Student: The target is an HPt domain-containing protein from Spirochaetia, with this sequence: MAETSPVLDSDTIGKLRALNRPGKKDLVEELSELFFSDSPALLDTAQGCLESQDYDGLYKAIHRLKGSALYIGGAQLGELCQKIMASAKAEDENALSSEMQDLKPAYDRLAQALKSETSGG

The starting design is a 75-residue minibinder: NNMSKKEAIEKLRELFEIVVETGSEKARDEFIDVLAVLAAEHVGNNVRLFREGLIALNGLDRELFKKVIEEIKKQ

The predicted pose of the binder on its target:
């Protein structure tokens, strides 16, 4: 098993591209646009929940972010989300503090990888 | 693909439960294929609905999945 998940899982991207149809907009591009439209609010909600010690709210926001990251191939961000969900369920403030500091950087790495993937190669 | 809308919906239900119960990668891949056919052929190339189905799958979110199916039926 791999020691570290990739920022962007090429198998997932490849599967999405195999679903493209002639004359239709690139599916990876469309799904990336939706990801960028919806994800900033989830990051903000998660941070606000952490700051107010709302662990149930944090769990729910990160659960949605995990599903969003995984559909576009964001394996690394998805793994971090899974750790945060477990830590939120355990109400483990020390783990959450560390893991949440990693959240924005992990999101930014995925965002950059998606932009490279959709910028025409 | 000749799968009817009704057949595709029932196949999605079966595959979702298999993924929830077993984590099967094959069932996950097949779900995505069936969902793509539904989105492209039966609900007017609805990328947002396709995305919601993917979110439900990857989150193992039964409530979201139920809402996605209800929306597909309305189309």
């Amino acid at each position: 098993m791999a020691e570290t998940s990739p920022v962007l899982d090429s198998d997932t991207i490849g599967k999405l591209r195999a679903l493209n149809r002639p004359g239709k907009k690139d599916l990876v591009e469309e799904l990336s646009e939706l990801f960028f439209s919806d994800s900033p609010a989830l990051l903000d909600t998660a941070q606000g929940c952490l700051e107010s010690q709302d662990y149930d709210g944090l769990y729910k926001a990160i659960h949605r972010l995990k599903g969003s990251a995984l559909y576009i191939g964001g394996a690394q961000l998805g793994e971090l989300c899974q750790k945060i969900m477990a830590s939120a369920k355990a109400e483990d403030e020390n783990a959450l503090s560390s893991e949440m500091q990693d959240l924005k950087p992990a999101y930014d790495r995925l965002a950059q990888a998606l932009k490279s993937e959709t910028s025409g190669g | 693909n000749n799968m009817s809308k009704k057949e595709a919906i029932e196949k999605l239900r079966e595959l979702f439960e298999i993924v929830v119960e077993t984590g099967s990668e094959k069932a996950r891949d097949e779900f995505i294929d069936v969902l793509a056919v539904l989105a492209a052929e039966h609900v007017g190339n609805n990328v947002r609905l396709f995305r919601e189905g993917l979110i439900a799958l990857n989150g193992l979110d039964r409530e979201l999945f139920k809402k996605v199916i209800e929306e597909i039926k309305k189309q």

How does it sit on the target?

Tutor: All the structures and outcomes here are computed predictions, not measurements. The binder leans mainly on its helix 3. There, V47 and F50 lie against target L27 and L31, L54 touches target Y71, and I55 nestles among target R64, G67, S68 and Y71. Binder R48 and R51 form salt bridges with target D38, and binder E52 with target R64. From helix 2, D29 pairs with target K15, while A36 and A40 rest on target L19 and R21.

Student: Taking that as the incumbent, the best design so far, what does the binder edit V47L do to affinity?

Tutor: It sharply reduces predicted affinity. V47 fits against target L27, E30 and L31, whereas the leucine design has no reliable placement on the target. Leucine is also hydrophobic but reaches farther, so the site may prefer a compact side chain.

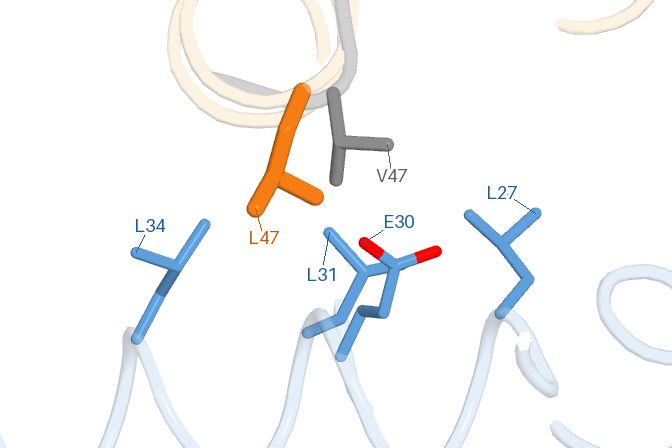
V47L beside target L27, E30, L31 and L34, with the old side chain gray, the new one orange and target residues blue. Each close-up shows one of several predicted models, with close polar atoms joined by dashes; a bond that most other predictions lack is treated as absent in the text.

Student: Do I32T and E52D together compromise recognition of the target?

Tutor: No, predicted recognition is about the same, and the incumbent stays. Binder residue 32 only grazes target L19 either way. Shortening E52 to aspartate loses its salt bridge to target R64, and the bridge from binder R48 to target D38 also goes. That suggests neither pairing is essential here.

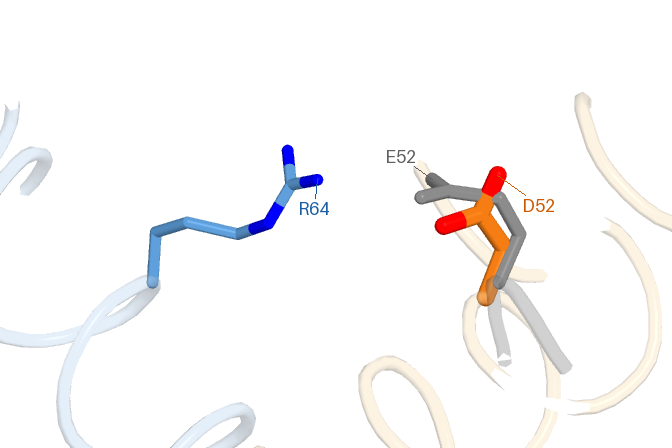
E52D beside target R64.

Student: Do V47L and F50S make this a better or a worse binder?

Tutor: A much worse one, by prediction, with no convincing bound arrangement. Serine removes the ring that F50 lays against target L27 and L31. However, V47L is already very damaging alone, so the cost of F50S cannot be separated out.

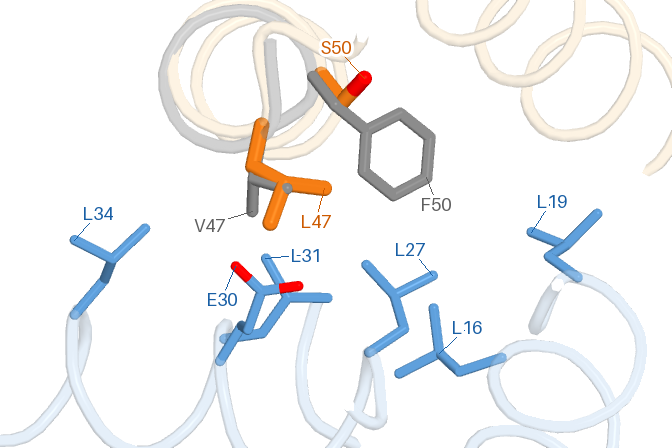
V47L and F50S with target L16, L19, L27, E30, L31 and L34.

Student: Does the R51H design bind more tightly or more loosely than the incumbent?

Tutor: It is predicted to bind far more tightly, and becomes the incumbent. R51 touches target L31 and L34, bridges to target D38 and hydrogen-bonds to target Y71, but also brings its positive charge near target R64. H51 lies against target L34 and Y71 and hydrogen-bonds to both D38 and Y71. Being shorter and mostly neutral, histidine probably satisfies those polar partners without the repulsion. Elsewhere, binder F50 gains contact with target L19, although binder R48 and E52 now sit near like charges, target R64 and D38 respectively.

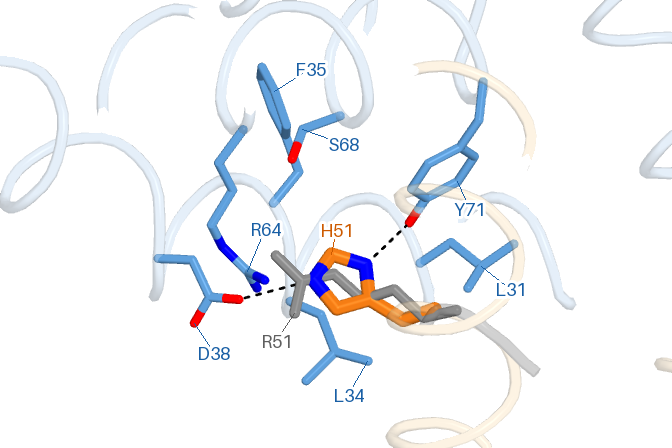
R51H among target L31, L34, D38, R64 and Y71.

Student: With H51 carried forward, how do I32V and I55L affect affinity?

Tutor: Expected affinity falls steeply, and no dependable complex emerges. Binder I32 only brushes target L19, while I55 sits closely against target R64, G67, S68 and Y71. Altered branching at 55 is therefore the likelier cause, though this pair does not isolate it.

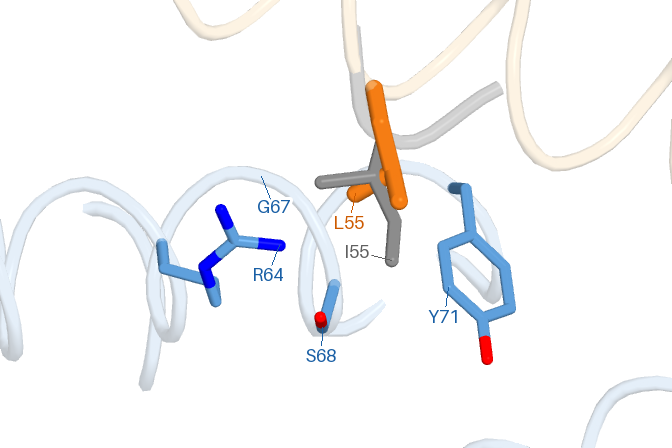
I55L beside target R64, G67, S68 and Y71.

Student: Is recognition compromised by E41D with N58Y?

Tutor: Yes, severely, according to the prediction. In the incumbent, binder E41 forms a salt bridge with target R21, and N58 rests on target G67, L70 and Y71. The edited binder cannot be placed with confidence, so there are no new contacts to show whether the shorter acid, the larger ring or their combination is responsible.

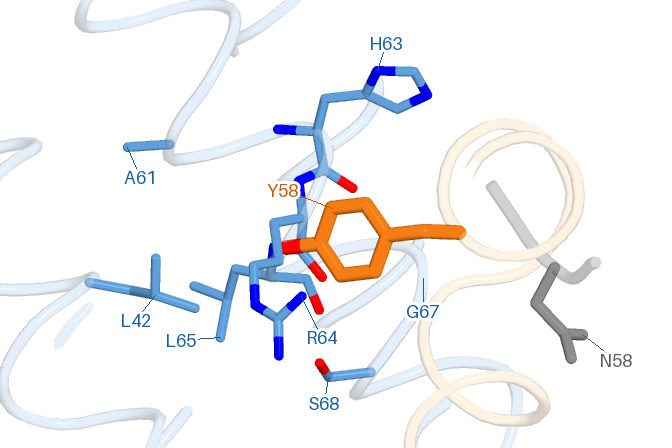
N58Y with target H63, R64, G67 and S68.

Student: Is the binder better or worse with A40Q?

Tutor: Neither; its modelled binding stays comparable, and the edit is not kept. Alanine and glutamine both lean on target R21. There seems to be room for a longer, polar side chain, but no evident reward.

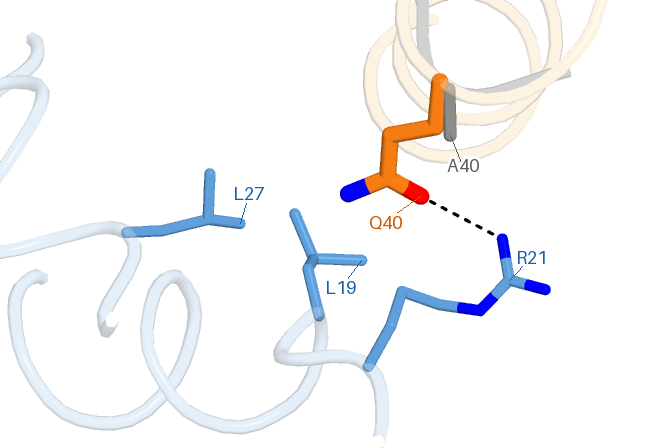
A40Q near target L19, R21 and L27.

Student: Does I55F tighten or loosen binding relative to the incumbent?

Tutor: It loosens predicted binding greatly, leaving no trustworthy pose. I55 lies over target G67 and S68, flanked by R64 and Y71. Glycine has no side chain, so the binder meets the target's helix backbone there, and a rigid phenyl ring may be too bulky for that spot.

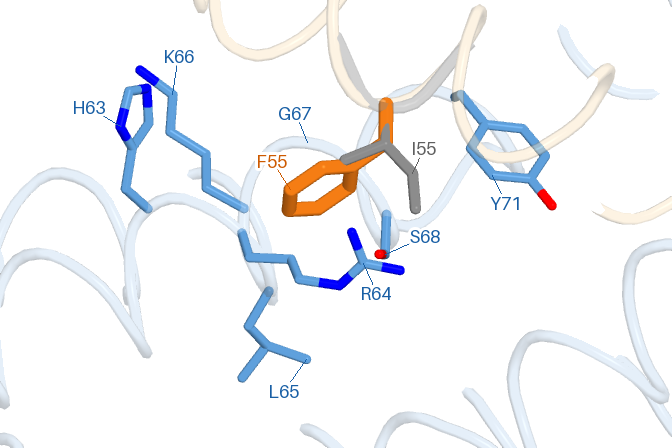
I55F with target R64, G67, S68 and Y71.

Student: What does I55M do to affinity?

Tutor: It lowers computed affinity by a wide margin. Isoleucine's fit around target G67 and S68 gives way to an uncertain placement. Methionine is hydrophobic and flexible, so greasiness alone appears insufficient. The site probably favors isoleucine's shape, which branches right next to the backbone.

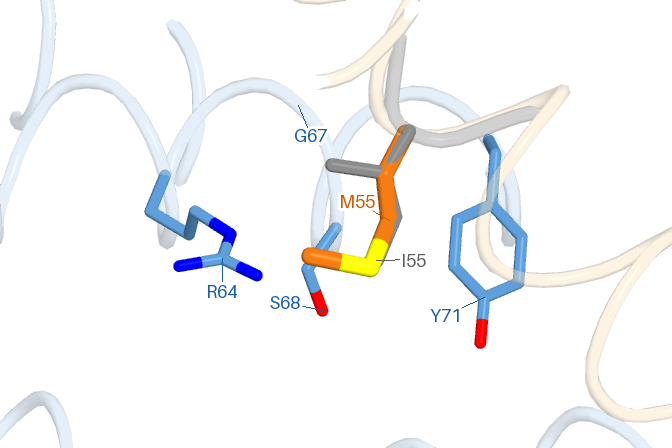
I55M beside target R64, G67, S68 and Y71.

Student: Do V47K and I55L compromise recognition?

Tutor: Yes, predicted recognition is far poorer, with no credible docked arrangement. Lysine at 47 could in principle pair with target E30, but it puts a long, charged chain where valine touches target L31. I55L also alters the side chain over target G67. Either edit could account for the loss.

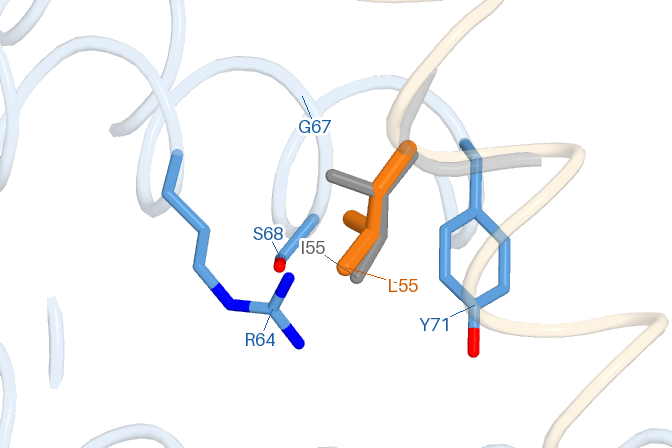
I55L with target R64, G67, S68 and Y71.

Student: Does D61L give a better or a worse binder?

Tutor: A far worse binder is predicted. D61 sits in a binder loop and touches target H63, and with leucine the binder finds no well-defined position. Aspartate may suit that polar neighbor or help shape the loop, but this contact alone hardly explains so large a drop.

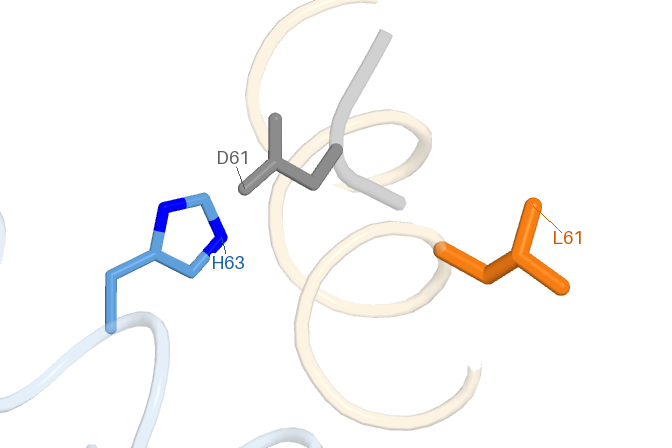
D61L beside target H63.

Student: Does the N58L design hold the target more tightly or more loosely than the incumbent?

Tutor: Much more loosely, as modelled. N58 meets target G67, L70 and Y71, a largely nonpolar patch that might seem to suit leucine, yet no reliable complex results. Hydrophobicity by itself is apparently not enough.

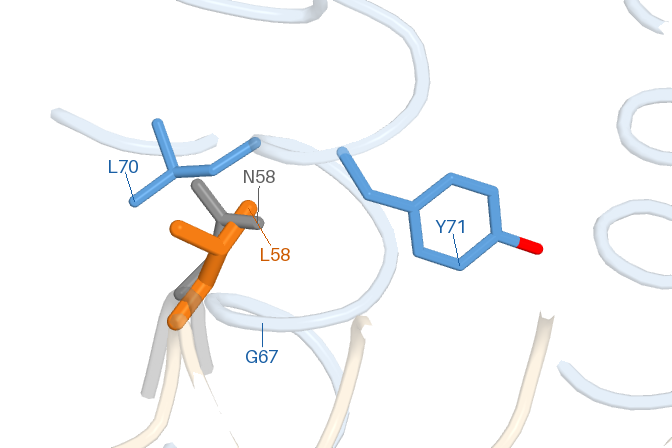
N58L beside target G67, L70 and Y71.

Student: And how does N58I affect affinity?

Tutor: It leaves predicted affinity about where it is, so the incumbent keeps N58. Isoleucine covers the same target residues, G67, L70 and Y71, while binder D61 loses touch with target H63. The contrast with leucine, its isomer, suggests that shape matters at 58.

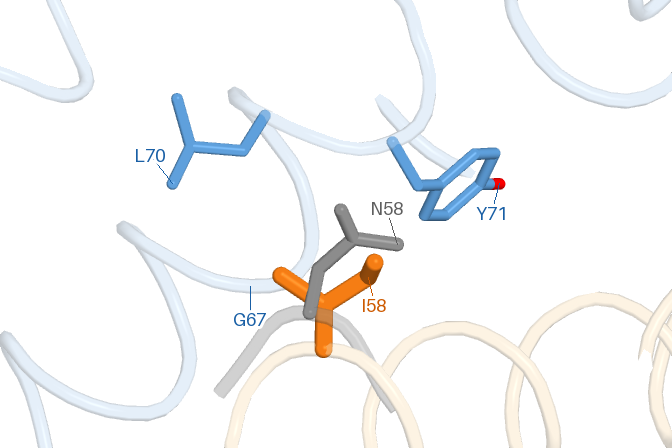
N58I beside target G67, L70 and Y71.

Student: Does combining D33V with N58Y compromise recognition?

Tutor: No, predicted recognition improves greatly, and this design becomes the incumbent. Y58 meets target G67, L70 and Y71 as asparagine does, but offers them a broad aromatic face. Binder residue 33 only skims target L19 before and after, though valine removes a charge beside that leucine. Binder D29 now nestles against target K15, while binder V47 and F50 lose contact with target L31 and L19 respectively.

Neither edit can take sole credit. Since N58Y fares badly alongside E41D, the accompanying edit evidently matters.

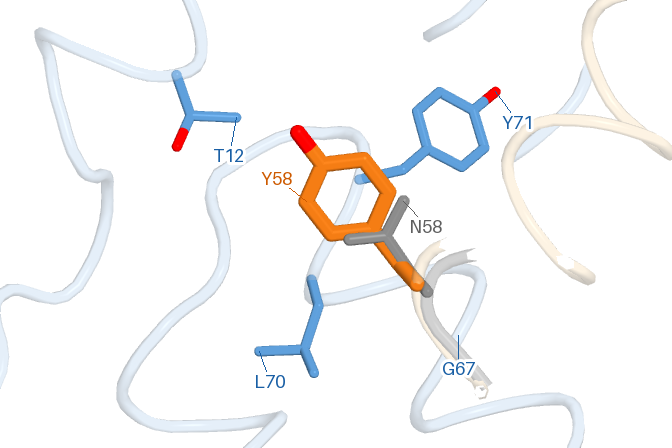
N58Y with target T12, G67, L70 and Y71.

Student: With V33, H51 and Y58 in place, does I55F make a better or a worse binder?

Tutor: A much worse one in the prediction. F55 retains contact with target R64 but gives up G67, S68 and Y71. Hydrogen bonds also vanish between binder H51 and target D38, and between the backbone of binder G59 and target H63. Binder V33 settles onto target L19 and binder E52 is no longer near target D38, but these do not compensate. The ring seems to disturb the seating of helix 3.

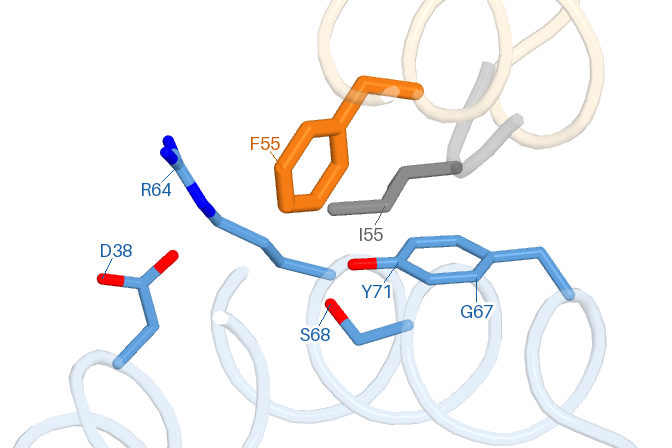
I55F among target D38, R64, G67, S68 and Y71.

Student: Is binding tighter or looser than the incumbent's with L54F?

Tutor: Plainly looser, by prediction, so L54 stays. Leucine touches target Y71, and phenylalanine additionally reaches target L16 and L31. Binder I32 gains contact with target L19 and binder V47 with target L31, but binder F50 loses its hold on that same L31. The new ring may compete with F50 for space; touching more residues need not mean fitting better.

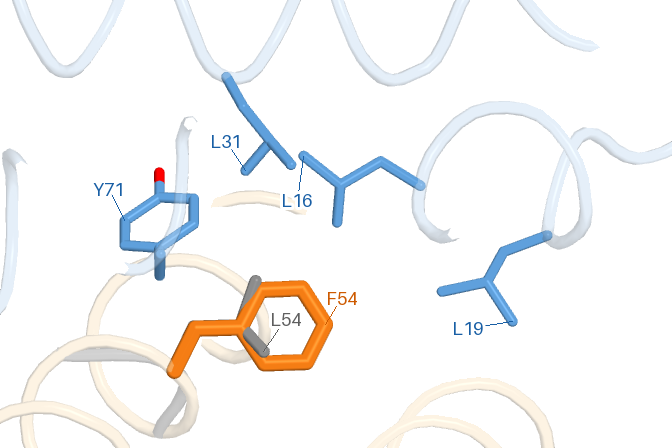
L54F among target L16, L19, L31 and Y71.

Student: What does Y58V do to affinity?

Tutor: It greatly reduces expected affinity. Valine still touches target G67, L70 and Y71, and binder V47 regains target L31, but binder D29 and D61 no longer rest against target K15 and H63 respectively. Because V33 is unchanged, this comparison shows that tyrosine matters in this design, plausibly by covering the patch more fully than valine can.

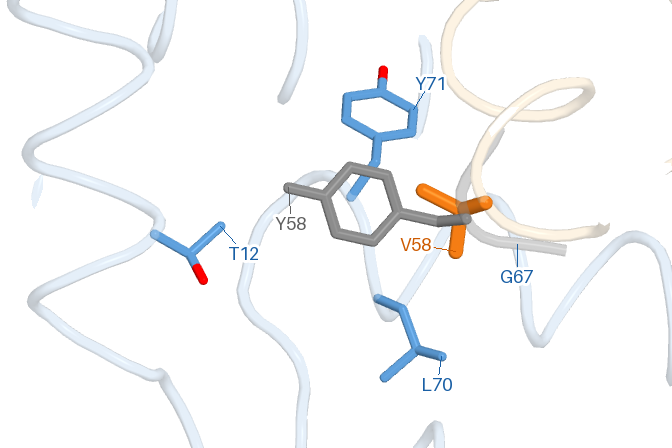
Y58V with target T12, G67, L70 and Y71.

Student: Which design is best overall?

Tutor: The one carrying D33V, R51H and N58Y. Its predicted binding is far better than the starting design's, and its interface is modelled with confidence. Its sequence is: NNMSKKEAIEKLRELFEIVVETGSEKARDEFIVVLAVLAAEHVGNNVRLFHEGLIALYGLDRELFKKVIEEIKKQ

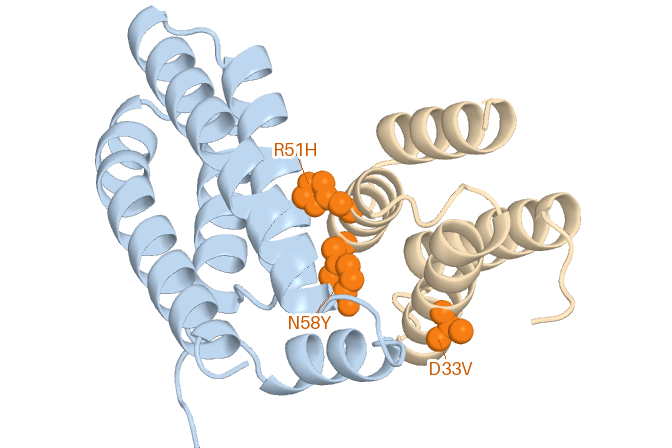
The whole final complex, with the target pale blue, the binder pale orange and the side chains from D33V, R51H and N58Y as orange spheres.

Student: So what does this target want from a binder?

Tutor: The predictions favor a helix that gathers H51, L54, I55 and Y58 around target Y71. At 51, they prefer histidine to arginine, probably because it hydrogen-bonds to target D38 and Y71 without setting a positive charge beside target R64. At 55, they favor isoleucine over target G67 and S68. At 58, they favor tyrosine against target L70 and Y71, in the company of binder V33.

Around that core, the favored design keeps a compact V47 by target E30, F50 on target L27 and L31, D29 paired with target K15, and G59 and D61 beside target H63. Binder positions 32, 40 and 52 look more tolerant, at least of threonine, glutamine and aspartate respectively.

The predictions argue against phenylalanine or methionine at 55, phenylalanine at 54, leucine at 47, 58 or 61, and valine in place of Y58. I55L, V47K, F50S, E41D and I32V appear only in unfavorable pairs, so their individual costs remain uncertain. Overall, modelled binding seems to depend more on side chains of matching shape than on added bulk or hydrophobicity.